Biochemist: The target is prefoldin subunit beta from a Candidatus Aenigmatarchaeota archaeon: MSELENLIGHLQMQNQQLQSLMMQKQTLMMQSKEIEKALEHVELATDDIYRSVGPILIKTSASDVKSQLEEEKEELDIKIKTLESQEKRLKDKLKENQEKIQNMMPAGQGG

The starting design is a 72-residue minibinder: SPLPPGIQVIQTHDPYGPNVILIGAPSPRDAAKALLEALDKRLEEIKDDPDYEAERAQILETKRVNEAFLAQ

This is the structural model for those sequences.
């Protein structure tokens, strides 16, 4: 199998990996935004708050829920930063491989 | 559709803590009904994805317990 065919195969796999990373990041960003909205509702709460613990609902306090949500958001934001770093590295590698493939191909297409 | 009156339902994704928070439920029975609706929506989101098999099992057990509570 030629070096060009191997590079094209690697490029296709790396594009799929990039799409997967971007989807994972988008999911976590949506979850982080949901937590921000939840914190607004907790701050305004005047009635009882319930939370699930396993199969059981427990009456809880706004301060406990706020602390839990803030901790969850911090963890999500760290994961998002990690995915952004991985995304950047993969995008740079893709660009390098695309340039490699371009340099191995004759200029044979118009436009 | 408009937000359900009186009850705000918040999904969390903490693997070690509670996954649903309910604000403004006037009774434990109303909270249980809102929880069941949220769990049904979550089941639709994860469908039969094998990555979520453990979460699916936990949701089904949580539904069983709360459905039994409501049947009393």
């Amino acid at each position: 199998m030629s070096e060009l065919e191997n590079l094209i195969g690697h490029l296709q796999m790396q594009n799929q990996q990039l799409q997967s990373l971007m989807m994972q990041k988008q999911t976590l960003m949506m979850q982080s935004k949901e937590i921000e909205k939840a914190l607004e509702h907790v701050e305004l709460a005047t009635d009882d708050i319930y939370r699930s613990v396993g199969p059981i609902l427990i009456k809880t306090s706004a301060s406990d829920v706020k602390s839990q949500l803030e901790e969850e958001k911090e963890e999500l934001d760290i994961k998002i930063k990690t995915l952004e770093s991985q995304e950047k590295r993969l995008k740079d590698k893709l660009k390098e491989n695309q340039e490699k493939i371009q340099n191995m191909m004759p200029a044979g297409q118009g436009g | 559709s408009p937000l359900p009156p009186g009850i705000q339902v918040i999904q969390t994704h903490d693997p070690y803590g509670p996954n649903v928070i309910l604000i403004g439920a006037p009774s434990p029975r109303d909270a249980a009904k809102a929880l069941l609706e949220a769990l049904d929506k979550r089941l639709e989101e994860i469908k039969d994805d094998p990555d979520y098999e453990a979460e699916r099992a936990q949701i089904l057990e949580t539904k069983r317990v709360n459905e039994a509570f409501l049947a009393q």

Where do they meet?

Structural biologist: The binder's second strand pairs with the target strand carrying Y50 and S52. Its first strand lies against the target helix around A38 and H41, and its helices cover target Y50, P55 and L57. All structures and outcomes here are computed predictions, not measurements.

Biochemist: Taking that design as the reference, what does P28→A + L35→R do in the binder's first helix?

Structural biologist: The predicted effect is negative, and the reference stays. Binder L35 rests on target L57, while P28 only grazes the target. The candidate has no reliable pose; a charge at that hydrophobic contact is a plausible cause.

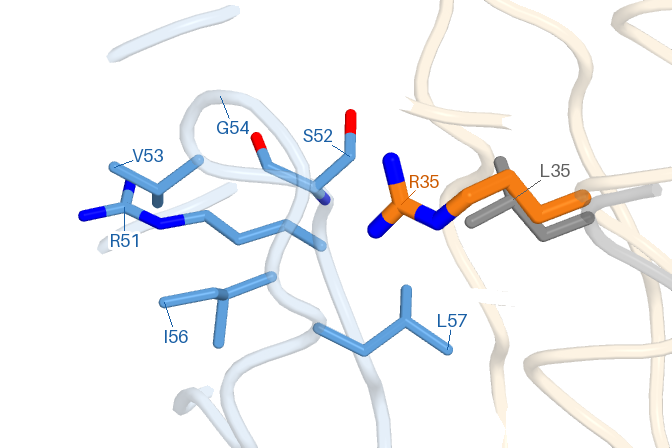
Binder L35→R, overlaid on the reference pose near target I56 and L57, with the old side chain gray, the new orange and target residues blue. In every panel, a dashed line is a polar contact in that particular model; a bond that most other predictions lack is treated as absent in the text.

Biochemist: And P18→L + I23→V in the second strand?

Structural biologist: The predicted effect is neutral, so neither is kept. Binder position 18 gives up packing on target R51 and Q68, and the shorter V23 touches target A45 and I49 but misses H41 and V42. Those losses carry no evident cost.

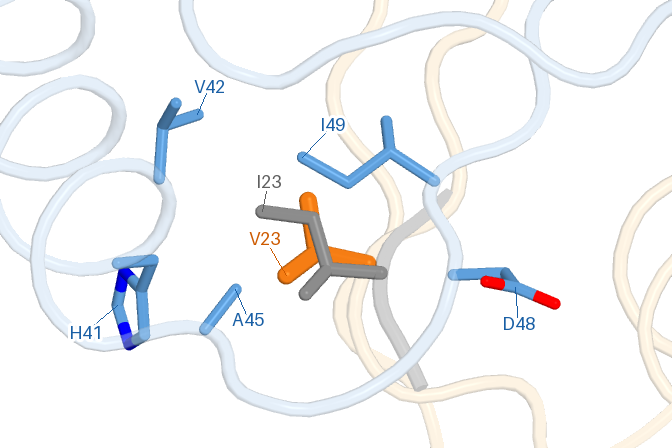
Binder I23→V beside target H41, V42, A45 and I49.

Biochemist: What about V20→T alone, on the same strand?

Structural biologist: Its predicted effect is positive, making this the reference. Threonine adds a hydroxyl but keeps the same backbone hydrogen bonds with target S52. Elsewhere, binder Q8 gains a hydrogen bond to target H41, so the benefit may be indirect.

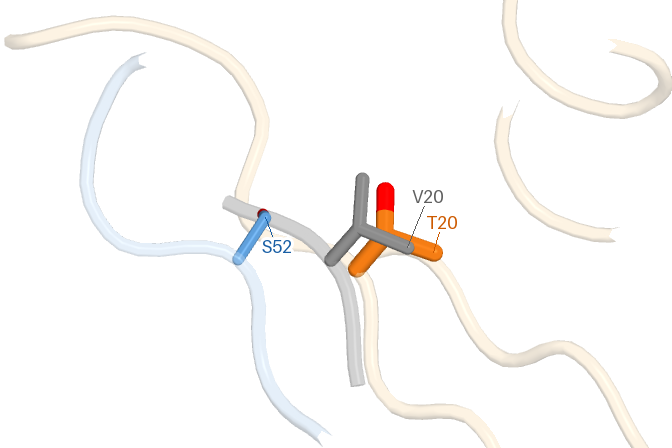
Binder V20→T next to target S52.

Biochemist: How does V65→T + N66→Y fare in the binder's second helix?

Structural biologist: The predicted effect is strongly negative, and both are dropped. In the reference, binder V65 sits against target P55 and binder N66 hydrogen-bonds to that proline's backbone. No dependable pose emerges, perhaps because added polarity and a bulky ring spoil this fit.

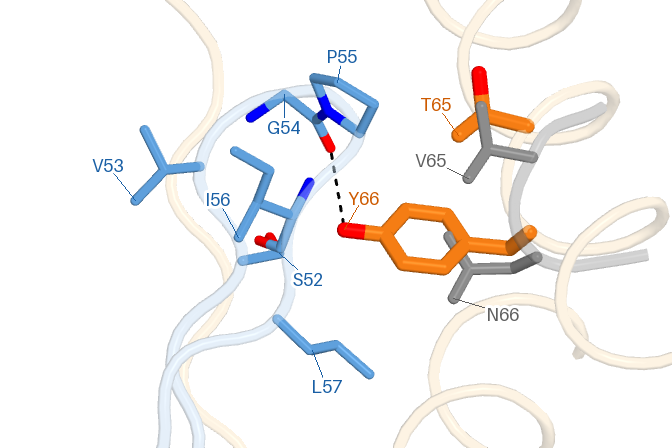
Binder V65→T + N66→Y around target G54, P55 and I56.

Biochemist: What of Q11→M + T20→V, one on each strand?

Structural biologist: This becomes the reference, with a positive predicted effect. The restored valine keeps the bonds to target S52, and methionine, like glutamine, only brushes target E34. However, binder T12 and H13 now pack against E34, and H13 hydrogen-bonds to it. M11, the sole difference from the start, may help by settling its neighbours.

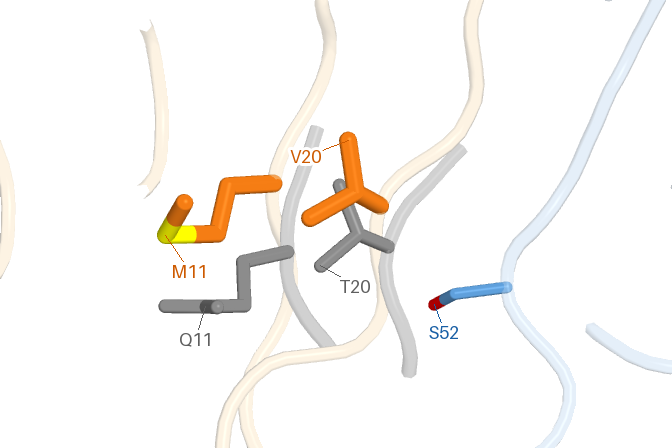
Binder Q11→M + T20→V, with target S52.

Biochemist: And I10→D + K33→R, in the first strand and first helix?

Structural biologist: The predicted effect is positive, and both carry forward. Aspartate preserves isoleucine's packing on target A38 and H41 and adds a hydrogen bond to the histidine, while binder I23 regains target V42. Neither side chain at binder position 33 makes lasting contact, so D10 is the likelier contributor, though it isn't isolated.

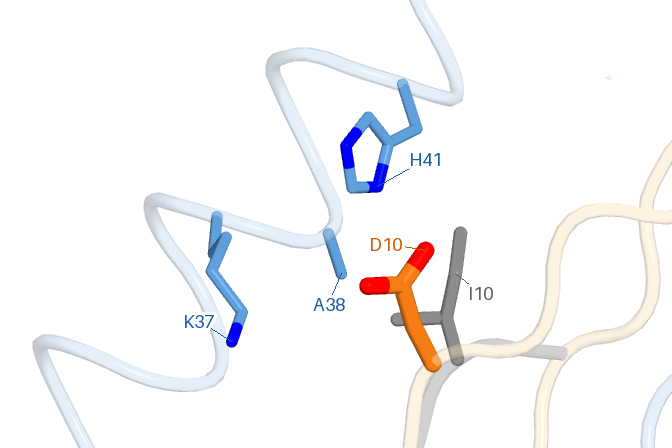
Binder I10→D facing target K37, A38 and H41.

Biochemist: What happens with H13→N + V20→R on the two strands?

Structural biologist: A strongly negative predicted effect leaves the reference unchanged. The pose shifts: binder position 13 trades target E34 for E72 and E75, and binder Q8 loses target H41. Binder R20 loses the bonds to target S52 and lies near target R51, where like charges may repel.

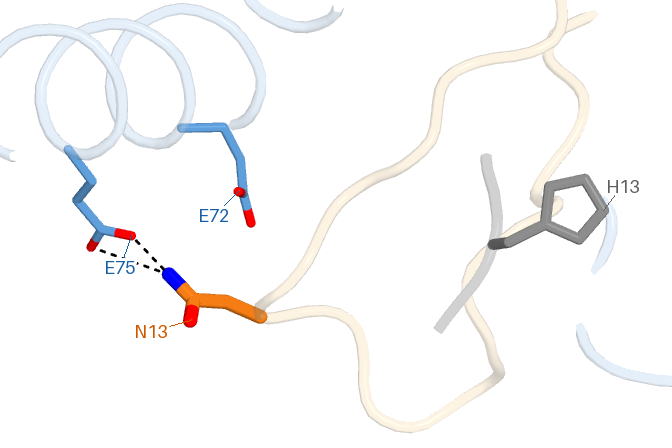
Binder H13→N near target E72 and E75, with the old binder overlaid on the new pose.

Biochemist: How about I23→T + V65→G in the binder?

Structural biologist: The predicted effect is strongly negative, so neither stays. Binder I23 normally nestles among target H41, V42, A45 and I49, and binder V65 covers target P55. Both mutations remove hydrophobic surface, a possible explanation, though there is no trustworthy pose to inspect.

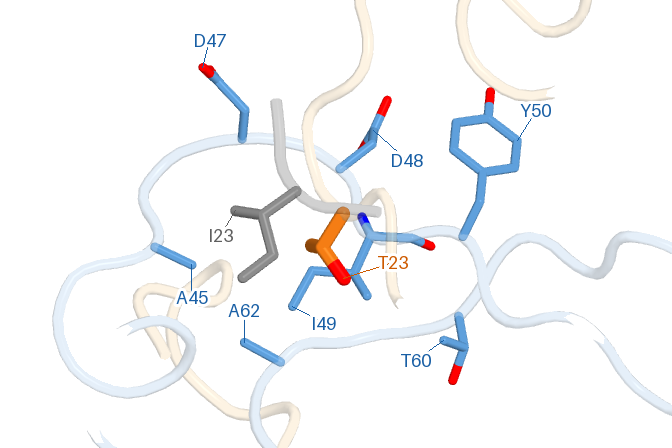
Binder I23→T, overlaid on the reference pose near target A45 and I49.

Biochemist: And P15→E + P28→A, in a loop and the first helix?

Structural biologist: Here the predicted effect is positive, giving a new reference. Binder position 15 still makes no stable contact. A28 keeps proline's packing on target Y50 and adds a backbone hydrogen bond to it, plausibly through the amide hydrogen proline lacks. The gain comes despite lost contacts with target L57 and D48, and casts suspicion on L35→R in the earlier pair.

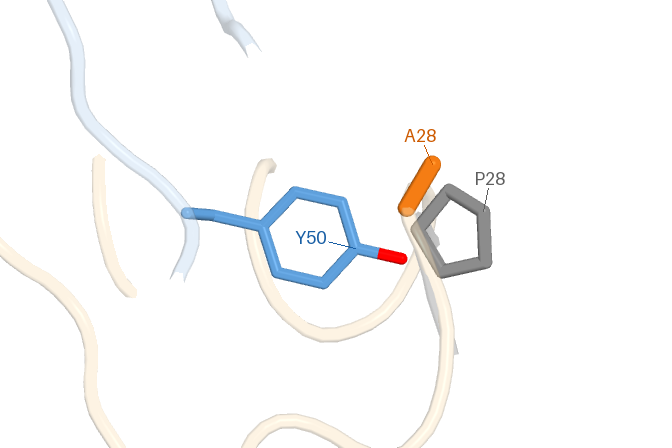
Binder P28→A beside target Y50.

Biochemist: What does A31→L + Q58→Y do, one in each helix?

Structural biologist: Its predicted effect is strongly negative, and the reference holds. Binder A31 lies against target Y50, while binder Q58 skims target G54. Larger side chains may not fit, but the candidate cannot be placed confidently.

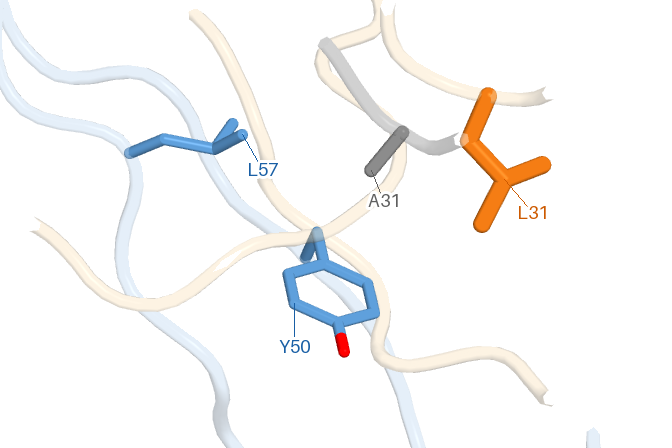
Binder A31→L, overlaid on the reference pose by target Y50 and L57.

Biochemist: What about aromatics on the strands, D10→Y + N19→F?

Structural biologist: The predicted effect is negative; neither is retained. Tyrosine spreads over target E34, I35, A38 and L69 and hydrogen-bonds to E72 instead of H41. Position 19 goes from grazing target S52 to packing on Q68. Binder T12 and H13 lose packing on the target helix, which may outweigh the new contacts.

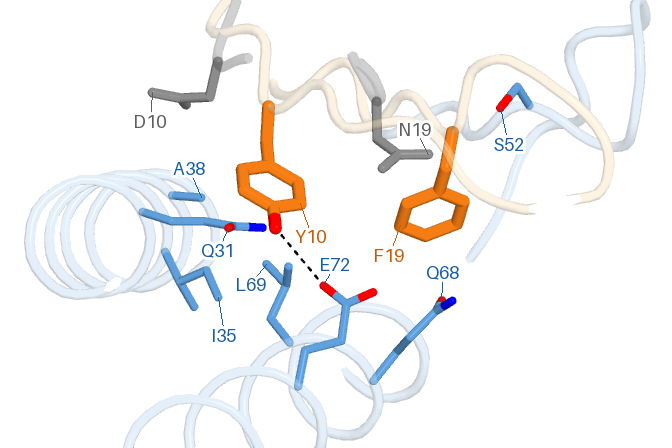
Binder D10→Y + N19→F among target I35, A38, Q68, L69 and E72.

Biochemist: And D10→I + N19→E at the same positions?

Structural biologist: That pair is set aside with a strongly negative predicted effect. Isoleucine keeps target A38 but loses H41. Glutamate hydrogen-bonds to target Q68 yet sits near E72, so repulsion may compound the loss.

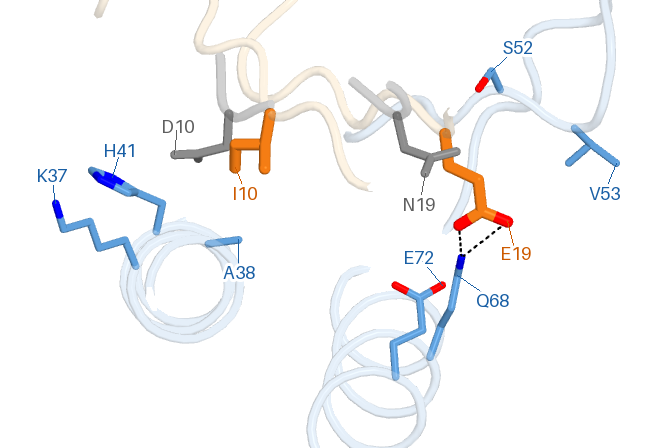
Binder D10→I + N19→E near target A38, H41, Q68 and E72.

Biochemist: How does D10→L + A31→L compare?

Structural biologist: The predicted effect is strongly negative, with no credible pose, and the reference stands. Leucine's side chain cannot replace aspartate's hydrogen bond to target H41. Both candidates containing A31→L fare badly, consistent with crowding at target Y50.

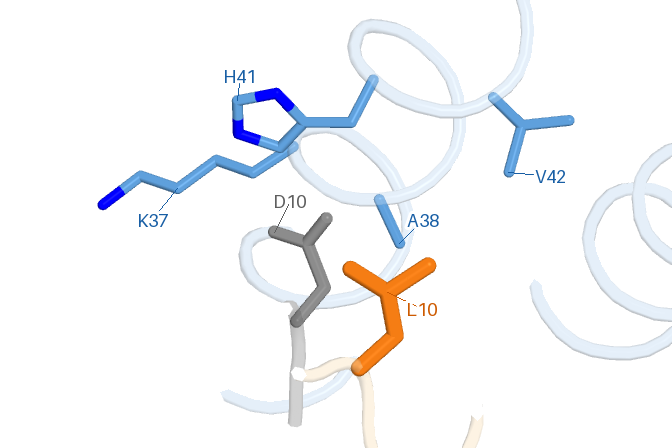
Binder D10→L beside target A38, H41 and V42.

Biochemist: What about I21→F + L22→V in the second strand?

Structural biologist: The predicted effect is positive, and both join the reference. Where isoleucine touches only target L69, phenylalanine also reaches target R51 and V65, perhaps filling the space between strand and helix. Binder V22 loses leucine's packing on target Y50 but keeps the backbone pairing. The mutations' contributions can't be separated.

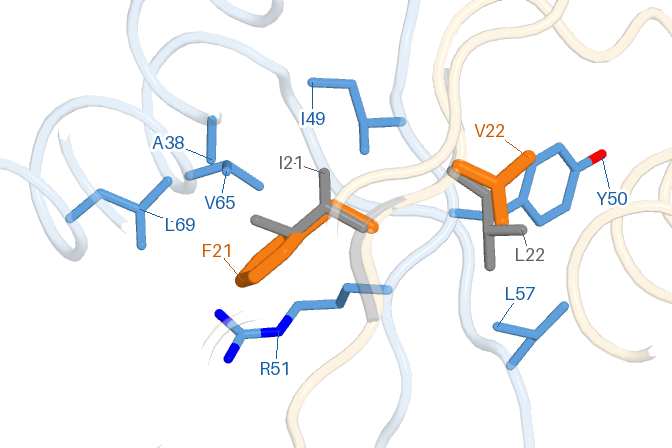
Binder I21→F + L22→V against target Y50, R51, V65 and L69.

Biochemist: And Q8→T + A25→M, in the first strand and a loop?

Structural biologist: Their predicted effect is strongly negative, so both are discarded. Binder Q8 packs against and hydrogen-bonds to target H41, and binder A25 touches target Y50. Threonine may be too short and methionine too large, although the pose is too uncertain to tell.

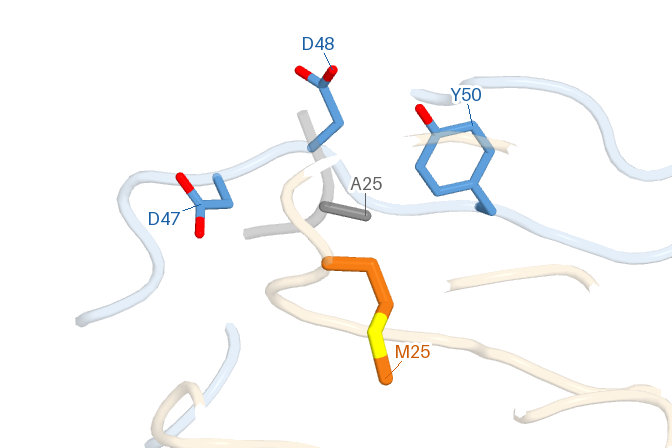
Binder A25→M near target D47, D48 and Y50.

Biochemist: What does T62→L do in the second helix?

Structural biologist: The predicted effect is neutral, and threonine stays. Either side chain leans on target P55, so extra hydrophobic bulk seems to add little.

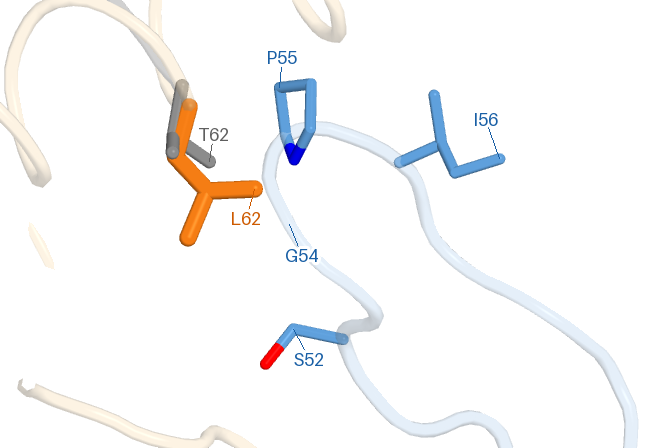
Binder T62→L beside target G54, P55 and I56.

Biochemist: Which design is best overall?

Structural biologist: The one carrying I10→D + Q11→M + P15→E + I21→F + L22→V + P28→A + K33→R, predicted to be far better than the start, with a confidently modelled interface: SPLPPGIQVDMTHDEYGPNVFVIGAPSARDAARALLEALDKRLEEIKDDPDYEAERAQILETKRVNEAFLAQ

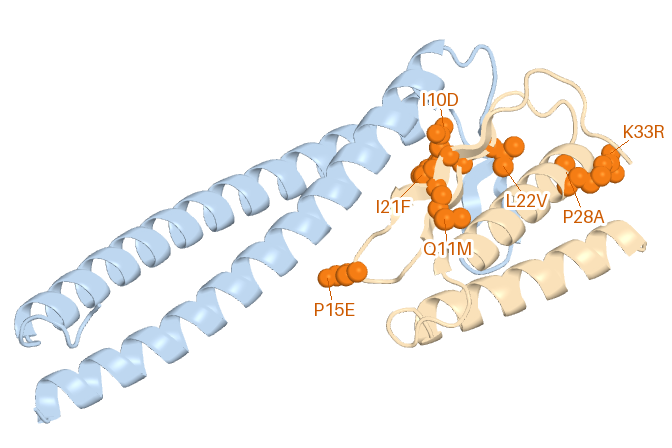
The final complex, with the target pale blue, the binder pale orange and side chains that differ from the start as orange spheres.

Biochemist: So what does this target want from a binder?

Structural biologist: The predictions favor backbone pairing from binder positions 20 and 22 to target S52 and Y50, supported by an aromatic at binder 21 and a branched hydrophobe at 23. They favor hydrogen-bonding side chains along the target helix: binder Q8 and D10 for target H41, and binder H13 for target E34. Alanines at binder 25, 28 and 31 suit target Y50, binder L35 covers target L57, and binder V65 and N66 hold target P55.

They disfavor bulk in place of those alanines, like charges near target R51 or E72, and stripping hydrophobic cover from target P55 or L57. Most mutations come in pairs, so these single-position preferences remain inferences.